Student: The target is a tetratricopeptide repeat protein from Acinetobacter, possibly just one domain of it, and the binder is a helical minibinder of 70 residues.

Target sequence: SEPDPMLAIEYYQKAVKENFYPAINNLADIYENGSGVEQNINKAVELYNIAAEQGIAAAEWSLGLLYFNGDLVDQNIPLAQYWLQKAEANGWFPAQDLLISIDENYQKI

Starting binder: MTAPEVYKKLKEEYPDDPEKLLEAVKKEAEKAKEELKDYKGDNYEAAVAEAKSFQKIANYIKAKNEVESQ

Modelled complex:
């Protein structure tokens, strides 16, 4: 009698087909955290990329953090910088702080 | 105001107090979650994304504060 997480997933999958990008970002977060489903980082990254390519700043931030932290995916500082720069351009001010920190602590390429 | 705009304002309010900044962002995350319970707008999924964004910002600040406190 618990809520059926597969129904929520089906709703979000329909949103992907209809290009409802905020819902796509929310589905990615569900897979990243394993909220009601088994955690699936590859699926989360796939969905974050769809939303981030369309300028959803929360998704750009999430990808930037994933590649900066390197705990769920292999660390990739250039890719983290790329997504953080897009998030900053879209008004995501925490990305600015992290970009400054990266510039101060990692060698520029 | 969006979550990143709220963060910017809070950072300006607490520029040298990272624990107060963390508590303020956590408060905004809880407020956003409460507002979802009776959400009446026409952009629910964006509101959900907003609440999740506050939590991700809070998690980032918490991790940063823990590293810097060592």
């Amino acid at each position: 009698s618990e809520p059926d997480p597969m129904l929520a997933i089906e709703y979000y999958q329909k949103a992907v087909k209809e290009n409802f990008y905020p819902a796509i970002n929310n589905l990615a977060d569900i897979y990243e955290n394993g909220s009601g489903v088994e955690q699936n980082i590859n699926k989360a990254v796939e969905l974050y990329n769809i939303a981030a390519e369309q300028g959803i700043a929360a998704a750009e931030w999430s990808l930037g953090l994933l590649y900066f932290n390197g705990d769920l995916v292999d660390q990739n500082i250039p890719l983290a910088q790329y997504w953080l720069q897009k998030a900053e351009a879209n008004g995501w001010f925490p990305a600015q702080d992290l970009l400054i920190s990266i510039d101060e602590n990692y060698q520029k390429i | 105001m969006t979550a990143p705009e709220v963060y910017k304002k809070l950072k300006e309010e607490y520029p040298d107090d990272p624990e107060k900044l963390l508590e303020a962002v956590k408060k905004e995350a809880e407020k956003a979650k409460e507002e979802l319970k009776d959400y009446k707008g026409d952009n629910y999924e964006a509101a959900v994304a907003e609440a999740k964004s506050f939590q991700k910002i809070a998690n980032y600040i918490k991790a940063k504060n823990e590293v810097e406190s060592q």

What is the site like?

Tutor: It is mostly helical. On the target, Asn26, Asp29 and Glu32 form a polar stretch, while Trp61, Trp92, Phe93 and Pro94 offer nonpolar surface near Asp97. The binder meets these with its first and third helices. All the structures and outcomes here are computed predictions, untested by experiment.

Student: What does the binder mutation p.Pro4Ile do?

Tutor: The modelled interaction gets weaker. Pro4, in the first helix, rests against the target's Trp92. With isoleucine there is no reliable placement of the binder, so I can only suggest that the compact ring fits there better than a branched chain.

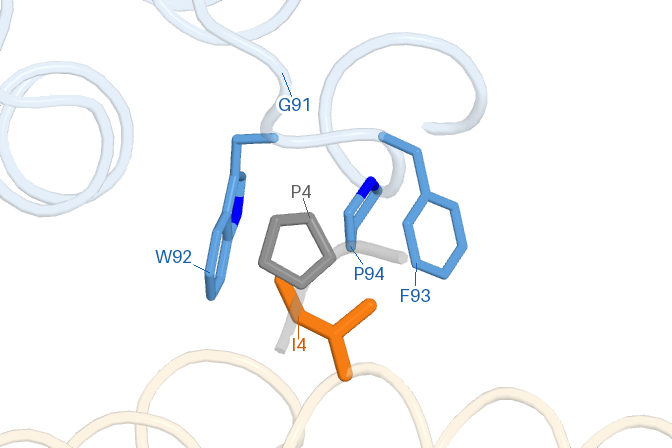
The p.Pro4Ile site beside target Trp92, Phe93 and Pro94, with the old side chain gray, the new one orange and target residues blue. Throughout, dashed lines are the polar contacts of just the one model drawn; the description keeps to bonds found in a majority of the models.

Student: And p.Ile57Leu?

Tutor: Computed binding goes up sharply, and this becomes the running best. Ile57, in the third helix, lies against the target's Trp92 and Pro94. Leucine keeps both and reaches Trp61, perhaps because it branches farther from the backbone. The binder's Ser53 also gains a backbone hydrogen bond to Trp61, although its Tyr60 loses touch with that ring.

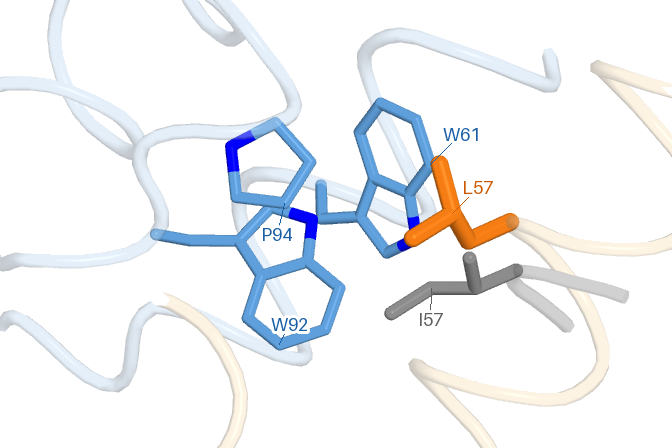
The p.Ile57Leu mutation with target Trp61, Trp92 and Pro94.

Student: With Leu57 in place, how does p.Glu45Asn + p.Ser53Lys fare?

Tutor: It is strongly disfavored by the calculation. In the running best, Glu45 hydrogen-bonds to the target's Asn26 and touches Pro22 and Ala23, while Ser53 sits against Trp92. Asparagine may be too short, or lysine too long, but the new complex is too uncertain to tell.

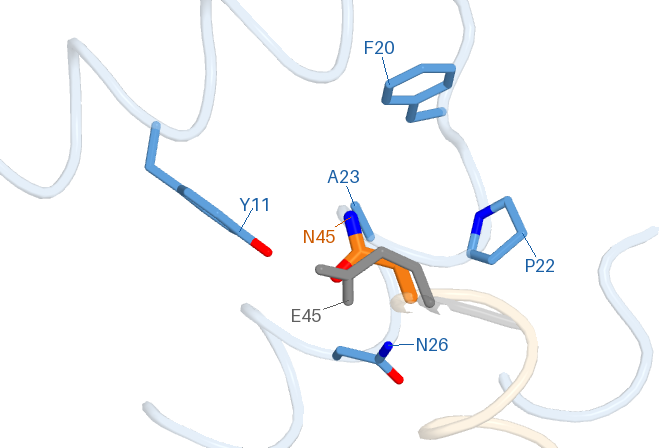
The p.Glu45Asn mutation, laid onto the earlier design's pose, near target Pro22, Ala23 and Asn26.

Student: What about p.Ser53Val alone?

Tutor: Computed binding falls steeply, and the binder finds no convincing position. Serine lies close to the target's Trp61 and Trp92. Valine might seem a natural partner for aromatic rings, but there may be no room for its branch.

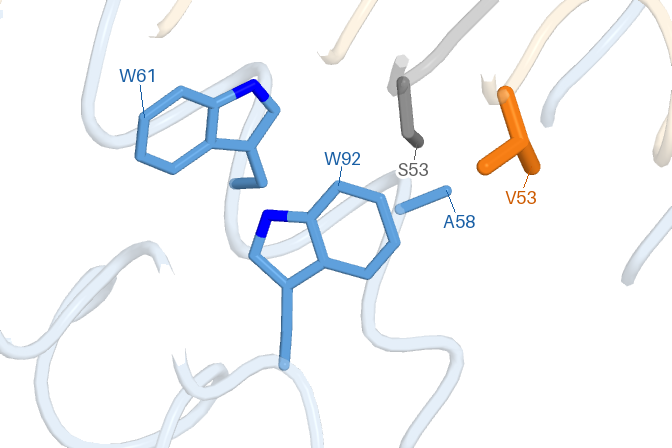
The p.Ser53Val mutation among target Ala58, Trp61 and Trp92.

Student: What happens with p.Lys52Tyr?

Tutor: The modelled interaction gets much weaker. Lys52, in the third helix, forms a salt bridge with the target's Asp29. Tyrosine cannot supply that positive charge, a likely reason, though no dependable pose emerges to confirm it.

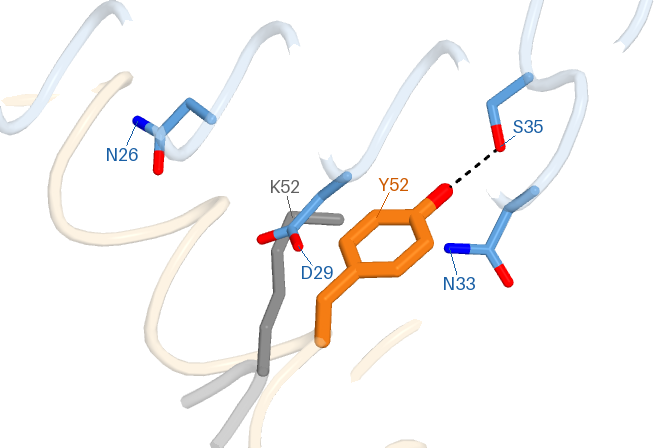
The p.Lys52Tyr mutation near target Asn26, Asp29 and Asn33.

Student: How about p.Lys11Phe + p.Glu45Asn + p.Ala46Arg + p.Val48Thr?

Tutor: The calculation heavily disfavors it, leaving the binding arrangement unresolved. Phenylalanine gives up the salt bridge from the binder's Lys11 to the target's Asp97. Positions 45 and 48 both change where they meet the target's Asn26, and a long arginine replaces an alanine that grazes Pro22. Any of these could contribute.

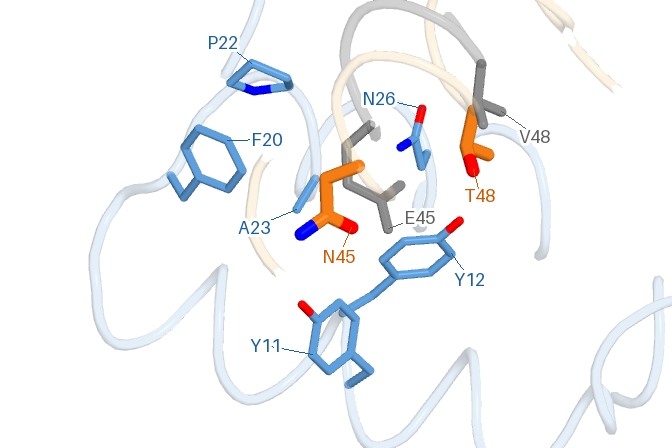
The p.Glu45Asn and p.Val48Thr mutations near target Pro22, Ala23 and Asn26.

Student: And p.Ala46Gly + p.Val48Arg + p.Ala49Asp + p.Lys56Arg?

Tutor: Computed binding goes far down, with no trustworthy pose. The binder's Lys56 pairs with the target's Asp29 and Glu32 and hydrogen-bonds to its Tyr48 and Ser62. Arginine keeps the charge but changes the geometry. Glycine can also loosen a helix, and the mutations at 48 and 49 put charges beside the target's Asn26, so the cause remains open.

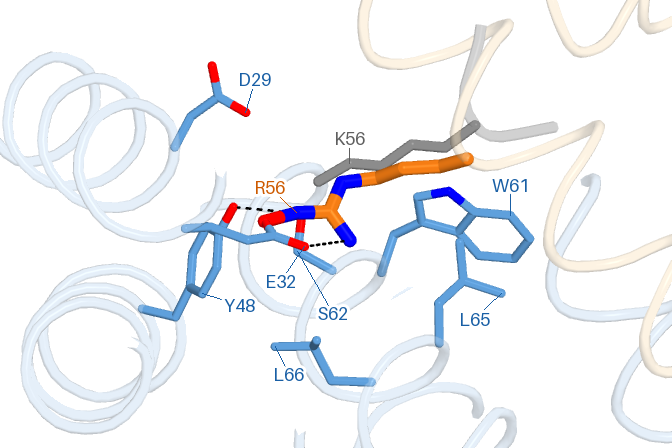
The p.Lys56Arg mutation with target Asp29, Glu32, Tyr48 and Ser62.

Student: What does p.Ser53Asp do?

Tutor: The modelled interaction weakens greatly, and the binder's placement is doubtful. Aspartate brings a charge to the spot where serine meets the target's Trp61 and Trp92. Since nonpolar valine also fares poorly, I infer that small size matters here.

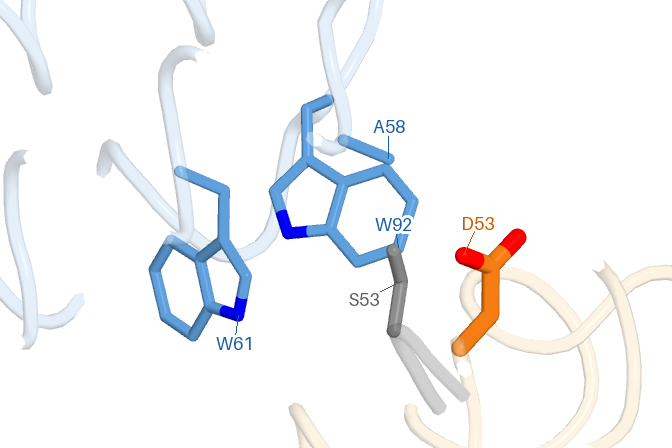
The p.Ser53Asp mutation beside target Ala58, Trp61 and Trp92.

Student: And its neighbor, p.Phe54Tyr?

Tutor: Computed binding goes down. Either ring only brushes the target's Trp92, so the contacts do not explain the loss from adding a hydroxyl.

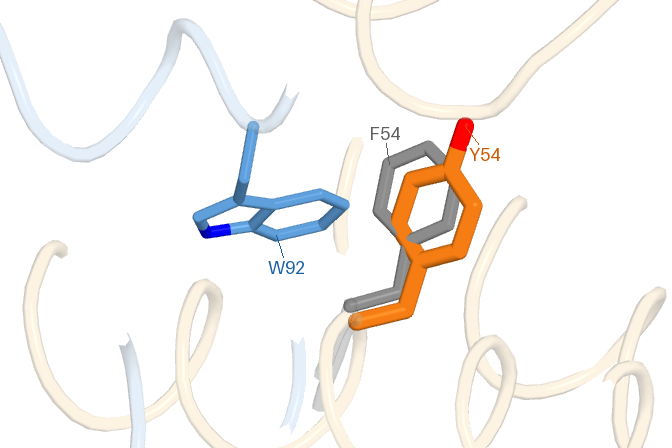
The p.Phe54Tyr mutation near target Trp92.

Student: What comes of p.Tyr7Leu?

Tutor: Computed binding is about unchanged, and the running best stays. Tyr7, in the first helix, touches the target's Pro94 and hydrogen-bonds to Asp97. Leucine keeps only the Pro94 contact, but the binder's Tyr60 picks up a hydrogen bond to Asp97, which may compensate.

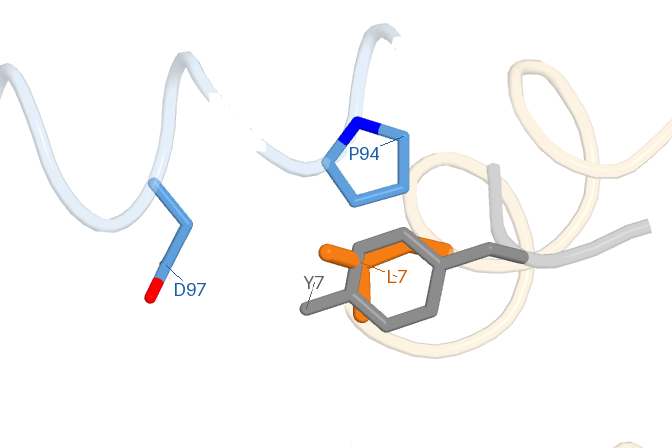
The p.Tyr7Leu mutation with target Pro94 and Asp97.

Student: What about p.Ala49Leu + p.Leu57Ile?

Tutor: The modelled interaction gets stronger, giving a new running best. Ala49, in the third helix, offers just a backbone hydrogen bond to the target's Asn26. Leucine instead nestles against Pro22, Asn25 and Ala58, apparently filling space that alanine leaves empty. Position 57 returns to isoleucine and loses the target's Trp61. This design differs from the start only by Leu49, so the gain over the start belongs to that residue.

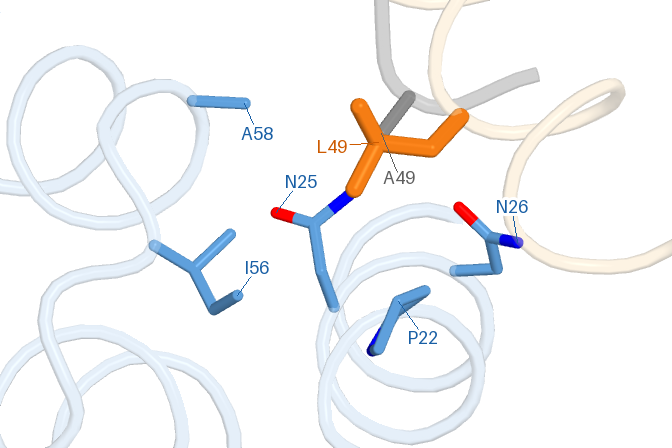
The p.Ala49Leu mutation among target Pro22, Asn25, Asn26 and Ala58.

Student: From that design, how does p.Glu45Tyr + p.Val48Leu do?

Tutor: It is strongly disfavored by the calculation. Tyr45 leans on the target's Tyr11 and Tyr12 and keeps the backbone hydrogen bond to Asn26, but loses glutamate's other bond to Asn26 and its contacts with Pro22 and Ala23. Leu48 still touches Asn26, while the binder's Leu49 slips off the target's Ala58. The larger pair may displace the helix, though their effects cannot be separated.

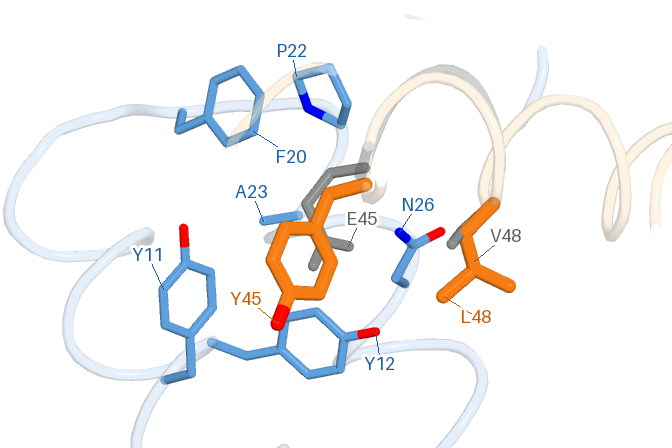
The p.Glu45Tyr and p.Val48Leu mutations near target Tyr11, Tyr12, Pro22 and Asn26.

Student: And p.Leu49Val?

Tutor: Computed binding drops a long way. Valine still touches the target's Pro22 but no longer reaches Asn25 or Ala58. Like alanine, it seems too short for this hollow.

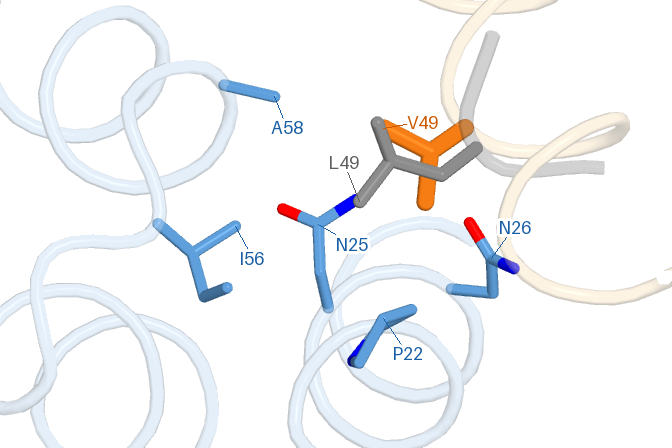
The p.Leu49Val mutation with target Pro22, Asn25 and Ala58.

Student: What happens with p.Tyr7Phe + p.Glu13Lys?

Tutor: The modelled interaction holds about steady, so neither is kept. Phe7 lies against the target's Phe93, Pro94 and Asp97 without tyrosine's hydrogen bond, and the binder's Tyr60 again bonds to Asp97. Position 13 has no lasting contact with the target either way. The hydroxyl at position 7 looks dispensable.

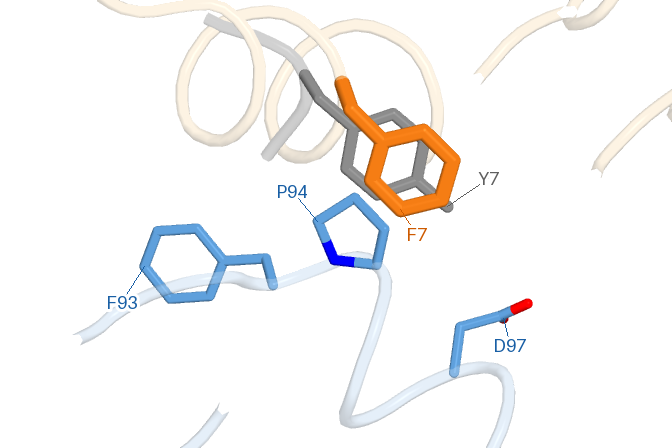
The p.Tyr7Phe mutation beside target Phe93, Pro94 and Asp97.

Student: How does p.Lys56Glu turn out?

Tutor: The modelled interaction gets far weaker, and no credible pose remains. The lysine bridges the target's Asp29 and Glu32 and bonds to its Tyr48 and Ser62. Glutamate would face those acids with a like charge, so repulsion is a plausible explanation.

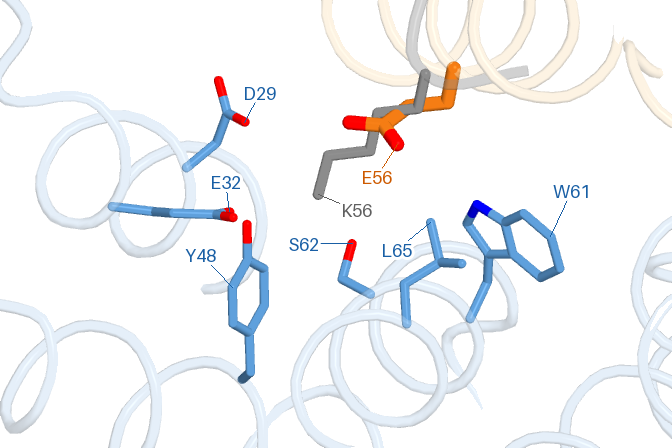
The p.Lys56Glu mutation with target Asp29, Glu32, Tyr48 and Ser62.

Student: And p.Leu49Ala + p.Lys52Glu + p.Lys56Glu + p.Tyr60Ala?

Tutor: The calculation strongly disfavors it and cannot place the binder with confidence. Both lysines facing the target's Asp29 become acids, while the alanines remove the side chains that cover its Ala58, Trp61 and Leu98. Glu56 alone already causes a large predicted loss, so this says little about the others.

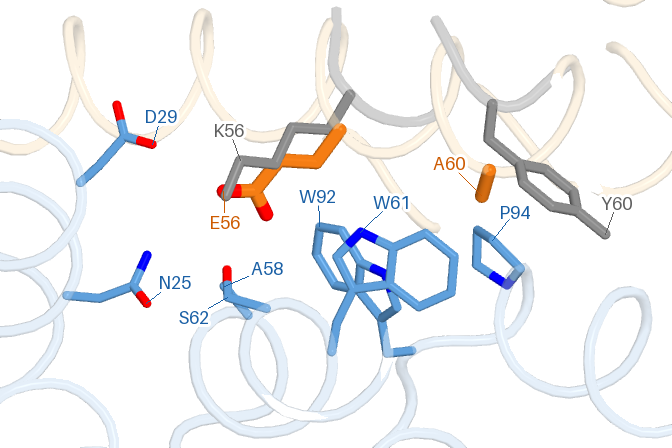
The p.Lys56Glu and p.Tyr60Ala mutations, with target residues including Asp29, Trp61 and Ser62.

Student: What about p.Glu5Ile + p.Tyr7Val + p.Ala46Met + p.Ile57Tyr?

Tutor: Computed binding goes down a great deal. Neither Ile5 nor Val7 stays in touch with the target, so Tyr7's hold on Phe93, Pro94 and Asp97 is gone. Met46 meets the target's Pro22, and Tyr57 keeps Trp92 and Pro94. Lost packing at position 7 is one candidate, but the bulkier Tyr57 could matter too.

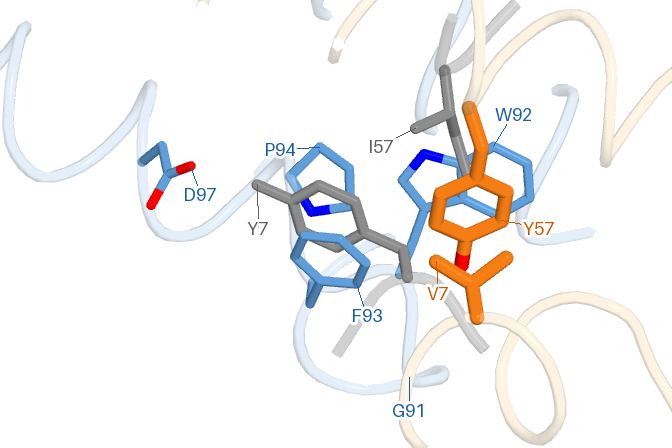
The p.Ile57Tyr and p.Tyr7Val mutations near target Trp92, Phe93, Pro94 and Asp97.

Student: How does p.Val6Ile + p.Tyr7Phe + p.Ala46Glu + p.Phe54Leu fare?

Tutor: It is favored by the calculation and becomes the running best. Phe7 covers the target's Phe93, Pro94 and Asp97, and Glu46 settles against Pro22, which alanine only grazes. The binder's Tyr60 bonds to Asp97, and its Ile57 trades the target's Trp92 for Trp61. Ile6 and Leu54 make no regular target contact but might adjust the binder's own packing. No single mutation can be credited, especially as Phe7 brings no gain when paired with Lys13.

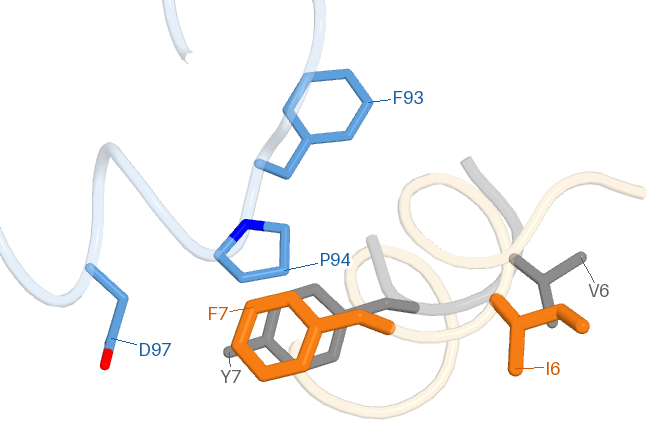
The p.Tyr7Phe and p.Val6Ile mutations, shown with target Phe93, Pro94 and Asp97.

Student: And on that design, p.Tyr60Phe?

Tutor: The modelled interaction gets much weaker. Phenylalanine still lies against the target's Trp61, Asp97 and Leu98, but cannot make tyrosine's hydrogen bonds to Asp97 and the backbone of Leu98. Only the hydroxyl is removed, which suggests those bonds matter considerably.

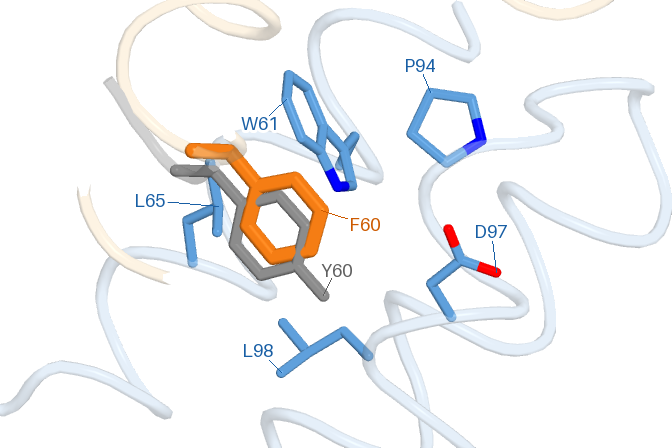
The p.Tyr60Phe mutation with target Trp61, Asp97 and Leu98.

Student: Which design is best overall?

Tutor: The one carrying p.Val6Ile + p.Tyr7Phe + p.Ala46Glu + p.Ala49Leu + p.Phe54Leu. Its computed binding is far above that of the start, and its interface is predicted with confidence.

Final binder: MTAPEIFKKLKEEYPDDPEKLLEAVKKEAEKAKEELKDYKGDNYEEAVLEAKSLQKIANYIKAKNEVESQ

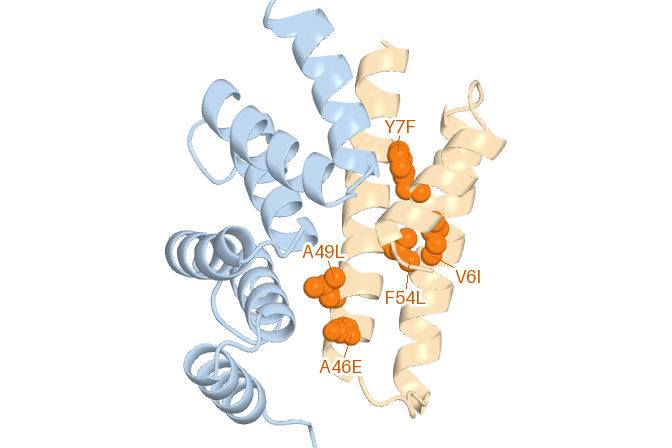
The whole final complex, with the target pale blue, the binder pale orange and side chains that differ from the start as orange spheres.

Student: So what does this target want from a binder?

Tutor: The predictions favor lysines at binder positions 52 and 56, facing the target's acidic patch of Asp29 and Glu32. They favor leucine at 49, long enough to reach the target's Pro22, Asn25 and Ala58, a small serine at 53 against Trp92, and leucine or isoleucine at 57 by Trp61 and Pro94. Position 60 does best with tyrosine, its hydroxyl bonding to the target's Asp97 and Leu98 backbone.

In the first helix, proline suits position 4, and position 7 accepts tyrosine, phenylalanine or leucine over the target's Pro94. The binder's Lys11, paired with Asp97, and its Glu45 and Val48, beside Asn26, are sensible to keep, though they are only ever changed alongside other residues.

The predictions argue against an acid at 56, tyrosine at 52 or 54, valine or aspartate at 53, a shorter side chain at 49, and removing the hydroxyl at 60.